Nanobody side chains against a Chlorella thioredoxin domain-containing protein

The binder covers a surface of helices and neighboring loops on its target, a thioredoxin domain-containing protein from Chlorella. The patch mixes nonpolar side chains with charged ones. All structures and outcomes here are computed, and none rests on a binding measurement.

Target sequence: MQAPQLVTPTPLADAAALADALQRDRLQVVELYADWAGPTQALPTFWRKVAMEHGGQLPLDLSTACYEKCHDAPALAGHSSTSQPKFLLFKGGKQVACVEGVDPPGLLAAVNKQLAAASGAAAAHRSSDSEEE

Starting nanobody: QVQLQESGGGLVQAGGSLRLSCAASGQTSSIWFMGWFRQAPGKEREFVALIFLSDGETYYADSVQGRFTISRDNAETTVYLQMNSLKPEDTAVYYCAAYLRGRGGDELGEFYWGQGTQVTVSS

Predicted starting complex, target first:
């Protein structure tokens, strides 16, 4: 029996690394944390559970970014350093959601909304069966 | 389809305790996790606590950590929220929620909600 793997977010060292990550053609989930606090330790098992529900791999890219090291990035305009982590969801280089604090149901709802929007746009018009009403 | 039946709300003085219950019925084998949310007047609904039914792992909002405990009945699909050291800012309608797994093939899961139960904490 294979032991479950922890999901390890990719640390983004600076604004350039963040910009590069946001260009990928997948849903990007970035934990924004304050330098003094560090990234949360509360969610690695949550993300592993999400991965297992999707065939063993997350349907998204998971990263961390220190606000103080990345604050010049345009993607972080309007955000500030706080004691609670923020989870910023990006699609197509634009922020599409923000979940503050440790909130697994909020994260799941936000992720599902973005996955459904992509799937629904492609599938809804083609998965209606050919049976004529 | 899942139906959620909440109970246990009421009026309590600050410093007191209250225990909420939520019984699930219907397609309960599809439930991945259950939890509690709350909504105070004029505020958005916020996460309080959840428990995964497979392994009992729990998560709490920062505002209730250390004061509230979510638990479950292993034989029944029922969850409880033990609320201790209650404060006036805990006053809200508390909603039970269940998240059902998708059936596969890109079908995503979804939330089902209870009707809500009022908790009022007087100073």
């Amino acid at each position: 029996m294979q032991a479950p793997q922890l999901v390890t977010p990719t640390p983004l060292a600076d604004a350039a690394a963040l910009a590069d990550a946001l260009q990928r053609d997948r849903l990007q989930v970035v934990e924004l944390y304050a330098d003094w606090a560090g990234p949360t330790q509360a969610l690695p098992t949550f993300w592993r559970k999400v991965a297992m529900e999707h065939g063993g791999q997350l349907p998204l890219d998971l990263s961390t970014a220190c606000y103080e090291k990345c604050h010049d990035a345009p993607a972080l305009a309007g955000h500030s350093s706080t004691s609670q982590p923020k989870f910023l969801l990006f699609k197509g280089g634009k922020q599409v959601a923000c979940v503050e604090g440790v909130d697994p149901p909020g994260l799941l709802a936000a992720v599902n909304k973005q996955l459904a929007a992509a799937s629904g746009a492609a599938a809804a018009h083609r998965s209606s069966d050919s049976e004529e009403e | 389809q899942v139906q959620l039946q909440e109970s246990g709300g009421g009026l309590v003085q600050a410093g007191g305790s209250l225990r909420l219950s939520c019984a699930a019925s219907g397609q309960t084998s599809s439930i991945w996790f259950m939890g509690w949310f709350r909504q105070a007047p004029g505020k958005e609904r916020e996460f309080v606590a959840l428990i995964f039914l497979s392994d009992g792992e729990t998560y709490y909002a920062d505002s209730v950590q250390g004061r509230f405990t979510i638990s479950r009945d292993n034989a029944e699909t029922t969850v409880y929220l033990q609320m201790n050291s209650l404060k006036p800012e805990d006053t809200a309608v508390y909603y039970c929620a269940a998240y059902l797994r998708g059936r596969g093939g890109d079908e995503l899961g979804e939330f089902y909600w209870g009707q809500g139960t009022q908790v009022t904490v007087s100073s």

Residues are numbered sequentially along each chain, without an antibody numbering scheme. Every replacement is made in the binder, and each step is compared with the incumbent, the best design up to that point.

Q: Binder Glu57 in CDR2 hydrogen-bonds to target Thr45 and lies against Lys49, forming a salt bridge. Binder Leu108 in CDR3 touches target Asn112, Leu115 and Ala116. What follows from Glu57Ser with Leu108Tyr?

A: The pair ranks far worse, with no reliable binding arrangement. Serine cannot pair charges with the lysine, and tyrosine may be too bulky, but either could be responsible.

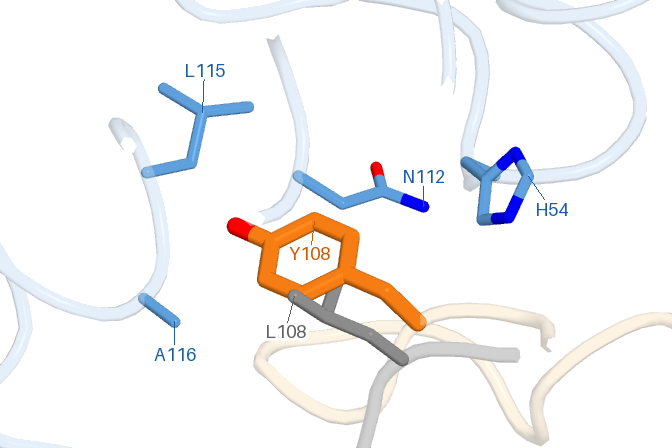
Leu108Tyr near target Asn112, Leu115 and Ala116, with the old side chain gray, the new one orange and target residues blue. Here and below, any dashes link polar atoms that lie close in one sampled model; some don't hold up in repeat predictions, and the text doesn't count them.

Q: Binder Phe52 in CDR2 rests against target Lys49, while binder Arg101 in CDR3 touches target Glu53 and forms a salt bridge with it. How do Phe52Ser and Arg101Asn fare?

A: They are predicted to be strongly deleterious, and the binder's placement becomes uncertain. Losing a ring and a charge pair together probably weakens its hold on this helix.

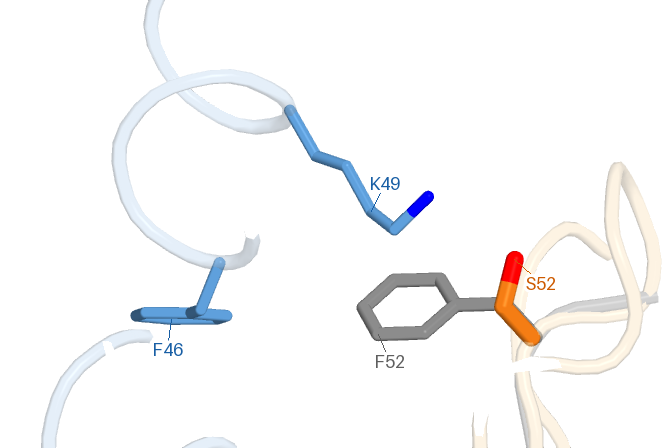
Phe52Ser, laid onto the earlier pose, beside target Phe46 and Lys49.

Q: Binder Asp55 in CDR2 makes another salt bridge to target Lys49, and binder Phe111 in CDR3 covers target Pro105 and Ala109. What do Asp55Ser and Phe111Tyr do?

A: This step ranks far worse and yields no trustworthy pose. Serine removes a negative charge and tyrosine brings a hydroxyl to a nonpolar contact, so both are plausible causes.

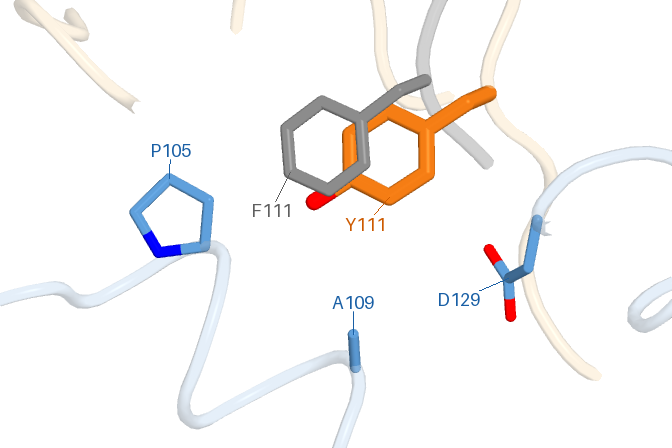
Phe111Tyr with target Pro105, Ala109 and Asp129.

Q: What if the same binder residues, Asp55 at target Lys49 and Phe111 at target Pro105 and Ala109, undergo Asp55Gly and Phe111Leu?

A: The design ranks worse, though by less than the previous pair, and again has no dependable pose. Both pairs give up the aspartate's charge and alter the phenylalanine, so the two effects cannot be separated.

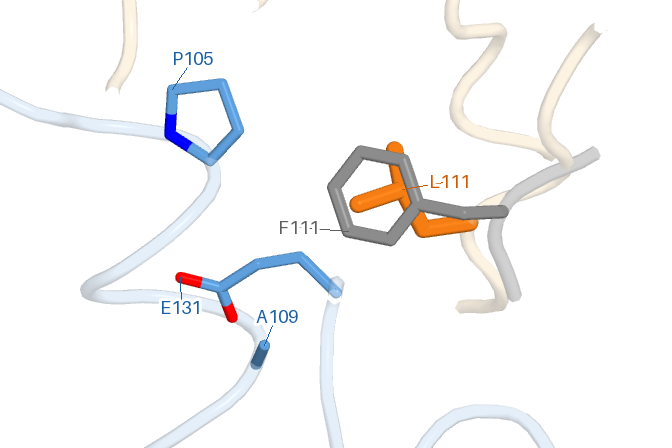
Phe111Leu with target Pro105, Ala109 and Glu131.

Q: Binder Phe52 lies along target Lys49. What is the effect of Phe52Leu alone?

A: It is predicted to be deleterious, leaving the docking uncertain. Leucine is still hydrophobic, which suggests that the size and flat shape of the phenyl ring matter beside the lysine's carbon chain.

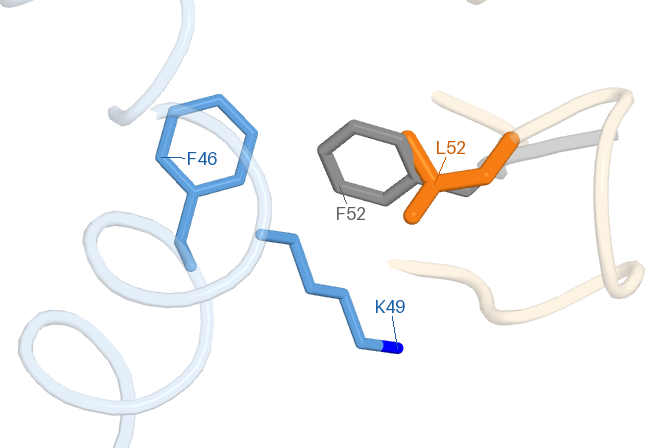
Phe52Leu beside target Phe46 and Lys49.

Q: Binder Phe33 in CDR1 sits against target Leu108. How does Phe33Lys compare?

A: It ranks far worse, and no convincing complex emerges. A charged amine next to leucine would probably lose contact with water without gaining a partner.

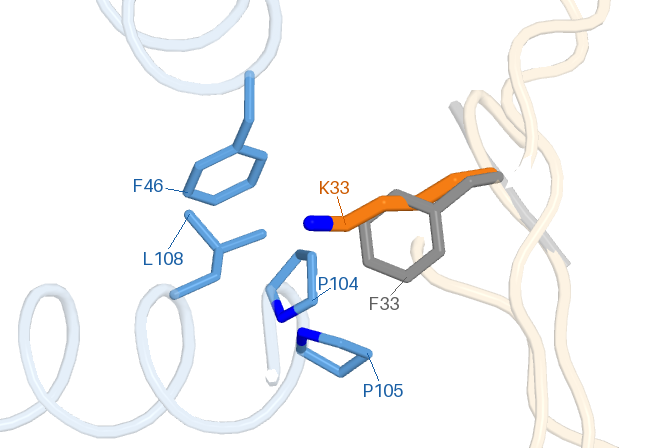
Phe33Lys, laid onto the earlier pose, near target Phe46, Pro104, Pro105 and Leu108.

Q: Binder Leu50 in CDR2 touches target Pro104 and Pro105, and binder Phe52 meets target Lys49. What comes of Leu50Asn with Phe52Ala?

A: A strongly deleterious effect is predicted, with the pose unresolved. Asparagine seems a poor match for nonpolar proline rings, but removing the phenyl ring could explain the result by itself. The starting design remains the incumbent.

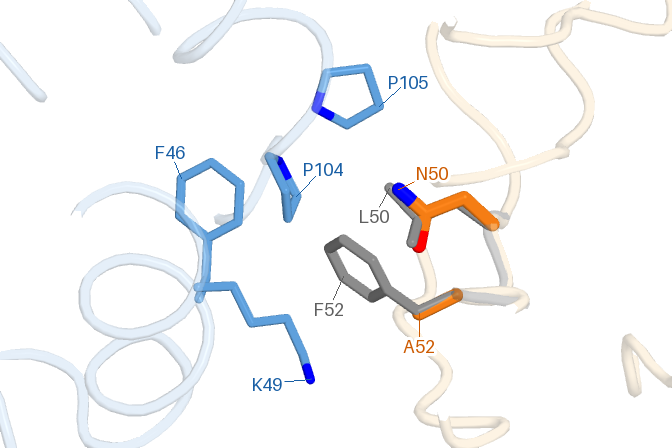
Leu50Asn and Phe52Ala, laid onto the earlier pose, with target Phe46, Lys49, Pro104 and Pro105.

Q: Binder Glu57 reaches both target Thr45, through a hydrogen bond, and target Lys49, through packing and a salt bridge. What does Glu57Asp do?

A: It is predicted to be beneficial and is carried forward. Asp57 keeps both interactions with Lys49 but gives up the bond to Thr45. Binder Tyr59 gains contact with Lys49, while binder Asp62 loses a hydrogen bond to target Gln84. The shorter acid may hold the charge pair with less flexibility and leave room for the tyrosine.

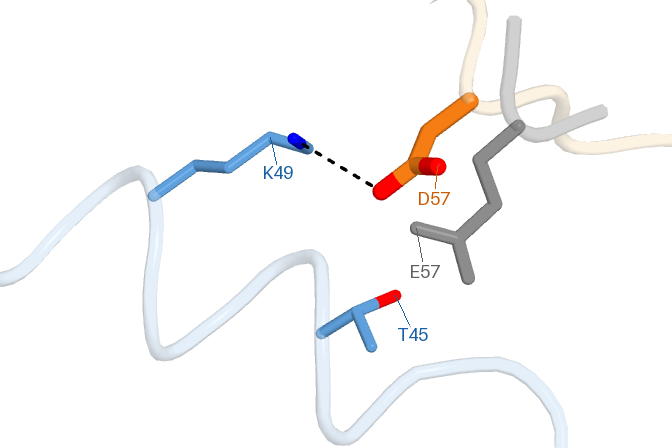
Glu57Asp beside target Thr45 and Lys49.

Q: In CDR3, binder Tyr99 touches target Leu108 and hydrogen-bonds to Asn112, whereas binder Glu110 has no lasting target contact. How do Tyr99Phe and Glu110Val fare?

A: Together they rank worse. Phe99 still touches target Leu108 but lacks the hydroxyl for Asn112, and Val110 finds no partner. The binder moves, bonding to Asn112 through the backbone of its own Leu108, while its Tyr59 loses the Thr45 bond and the Lys49 contact. The missing hydroxyl is a likely contributor, though it is not tested alone.

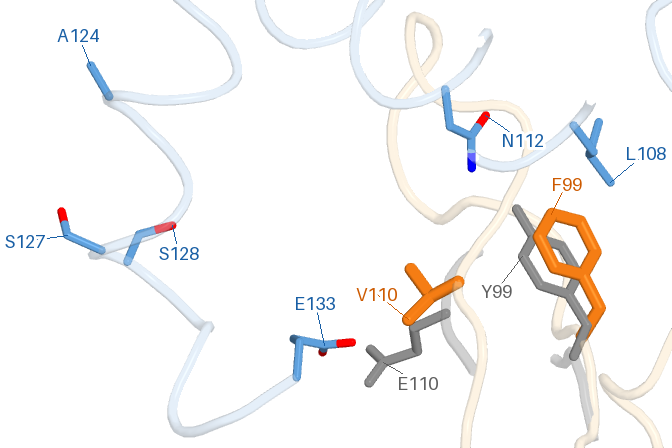
Tyr99Phe and Glu110Val, with target residues including Leu108 and Asn112.

Q: Neither binder Asp106 nor Glu107, both in CDR3, touches the target consistently. What happens with Asp106Pro and Glu107Gly?

A: The pair ranks better and joins Asp57 in the incumbent. In an adjusted pose, Pro106 lies against target Glu53 and His54, and Gly107 grazes Asn112. Binder Arg101 gains packing against Glu53 and the Asp62 bond to target Gln84 returns, while binder Tyr59 loses contact with Lys49 and binder Leu108 with Asn112. Removing two acids may ease the approach to Glu53, and proline and glycine may favor a suitable turn. The credit belongs to the pair.

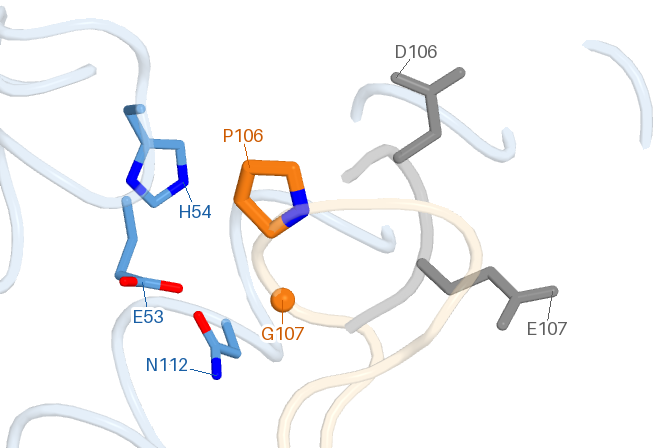
Asp106Pro and Glu107Gly, with the old binder laid onto the new pose, near target Glu53, His54 and Asn112.

Q: Binder Phe33 contacts target Leu108, and binder Pro106 now meets target Glu53 and His54. What follows from Phe33Tyr with Pro106Arg?

A: These replacements are predicted to be strongly deleterious. Tyr33 touches target Pro105 in place of Leu108, Arg106 holds no stable contact, and binder Arg101 loses its packing against Glu53. Either the displaced ring or the lost proline contacts could be the cause.

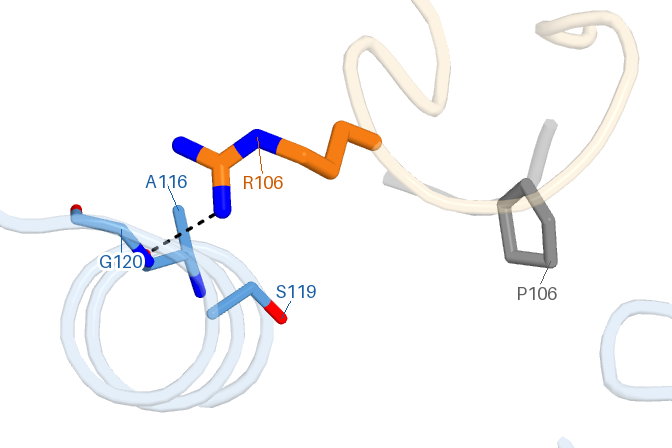
Pro106Arg, with the old binder laid onto the new pose, near target Ala116, Ser119 and Gly120.

Q: Binder Glu110 has no regular partner on the target. What does Glu110Asp change?

A: The prediction is neutral, and the incumbent stays. Asp110 only brushes target Ala124 and His125, and the backbone of binder Pro106 gains a hydrogen bond to target Asn112. Keeping the charge at a peripheral position probably changes little, and the added bond brings no evident advantage.

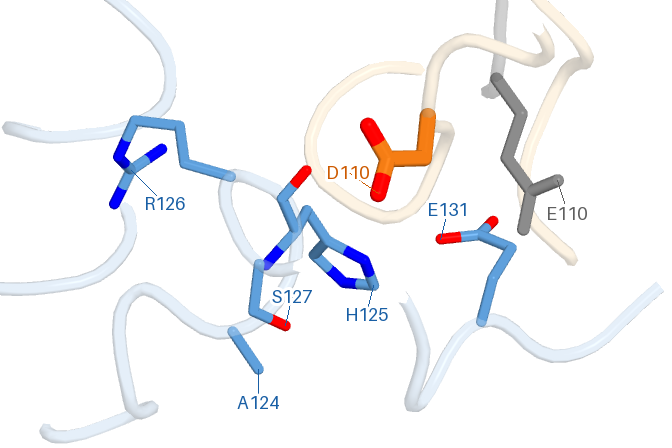
Glu110Asp near target residues including Ala124 and His125.

Q: Binder Phe52 now contacts target Phe46 as well as Lys49, and binder Arg101 lies against target Glu53 in a salt bridge. How do Phe52Tyr and Arg101Gln compare?

A: They rank far worse, and the complex cannot be placed with confidence. Tyrosine keeps the ring but adds a hydroxyl that may not fit, while glutamine removes the positive charge. Their separate costs are unknown.

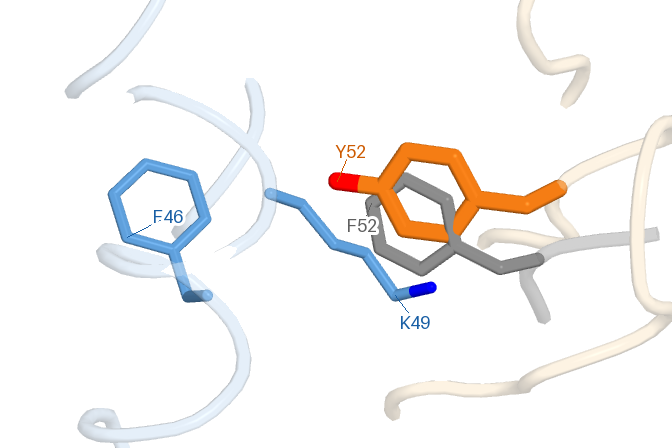
Phe52Tyr beside target Phe46 and Lys49.

Q: Beside binder Phe52, with its contacts to target Phe46 and Lys49, binder Tyr59 in CDR2 hydrogen-bonds to target Thr45 and the Phe46 backbone and touches Phe46 and Pro104. What do Phe52Asp and Tyr59Leu do?

A: The predicted effect is strongly deleterious. Asp52 forms a salt bridge with Lys49, and Leu59 touches Thr45 and Phe46 without hydrogen bonds. The binder settles differently: its Trp32 and Phe33 leave target Leu108, with Phe33 moving to Phe46 and Lys49. Another charge pair apparently cannot make up for two rings and the tyrosine's bonds.

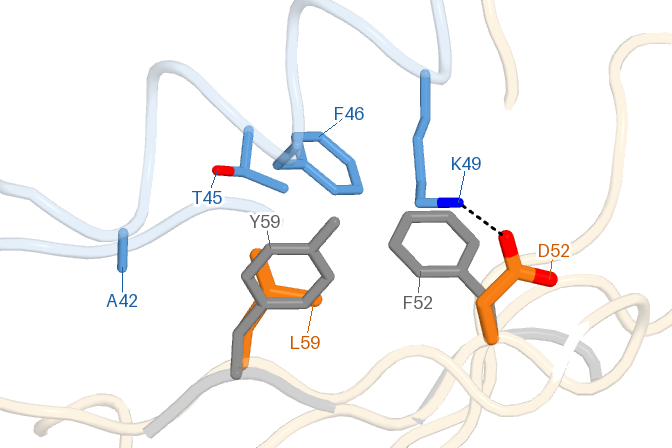
Tyr59Leu and Phe52Asp, with the old binder laid onto the new pose, near target Ala42, Thr45, Phe46 and Lys49.

Q: Binder Phe33 rests on target Leu108. What is the effect of Phe33Tyr alone?

A: It ranks far worse, so this replacement is enough for a large loss even with Pro106 intact. The ring again trades Leu108 for Pro105, binder Asp62 loses its bond to target Gln84, and binder Arg101 its packing against Glu53. Taken with Phe33Lys, this suggests a site that tolerates polar groups poorly.

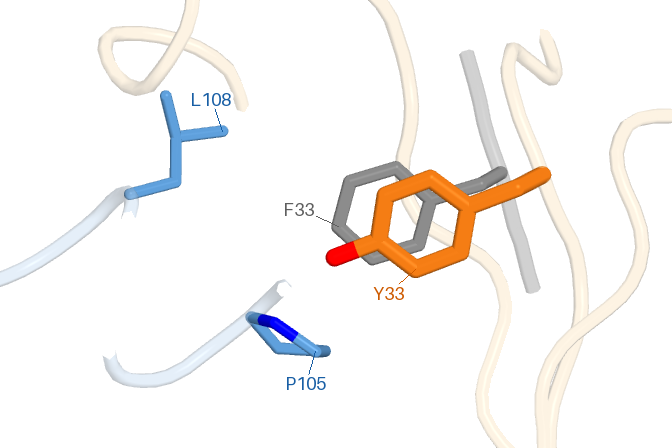
Phe33Tyr with target Pro105 and Leu108.

Q: In the incumbent, binder Leu100 and Leu108 in CDR3 both lack persistent target contacts. What comes of Leu100Val with Leu108Ser?

A: The pair is predicted to be beneficial and is kept. Neither new residue engages the target. Binder Tyr59 gains packing against target Thr45 and Lys49, while the Asp62 bond to Gln84 and the Arg101 packing against Glu53 disappear. These contacts do not clearly explain the gain, which may come from a change in loop shape.

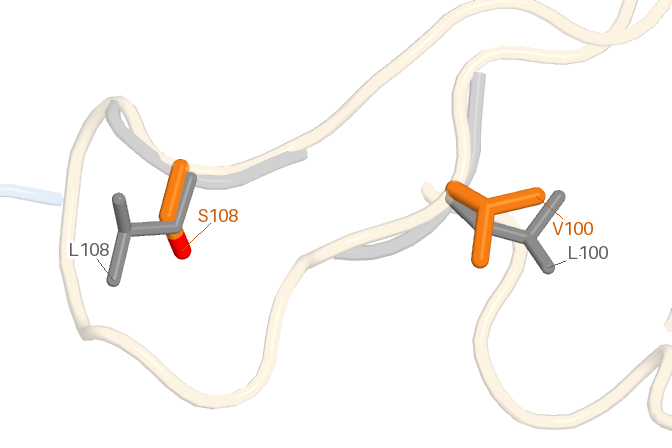
Leu108Ser and Leu100Val, with no target residue close enough to be drawn.

The best design overall carries Glu57Asp, Leu100Val, Asp106Pro, Glu107Gly and Leu108Ser. It ranks far better than the start, and its predicted interface is moderately confident.

Final nanobody: QVQLQESGGGLVQAGGSLRLSCAASGQTSSIWFMGWFRQAPGKEREFVALIFLSDGDTYYADSVQGRFTISRDNAETTVYLQMNSLKPEDTAVYYCAAYVRGRGGPGSGEFYWGQGTQVTVSS

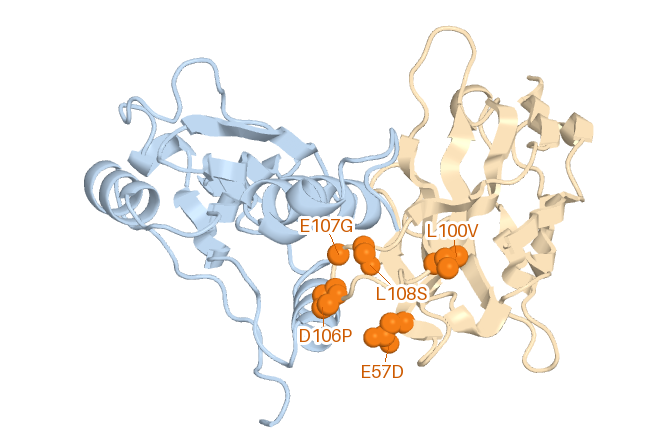
The whole final complex, with the target pale blue, the binder pale orange and the side chains that differ from the start as orange spheres.

The predictions favor nonpolar cover over target Pro104, Pro105 and Leu108, supplied by binder Trp32, Phe33, Leu50, Phe111 and the framework residues Phe37 and Phe47. Around target Phe46 and Lys49, they favor phenylalanine at binder position 52 and acids at 55 and 57, with aspartate preferred to glutamate at 57. Binder Tyr59 and Tyr99 combine ring contacts with hydrogen bonds, the former to target Thr45 and Phe46, the latter to Asn112. Near target Glu53, the favored design has a positive Arg101 and a Pro106–Gly107 segment in place of two acids, with smaller side chains at binder positions 100 and 108.

The clearest things to avoid, each tested alone, are lysine or tyrosine at binder position 33 and leucine at 52. The predictions also disfavor removing the salt bridges or the tyrosine hydroxyls, although that evidence comes only from paired replacements.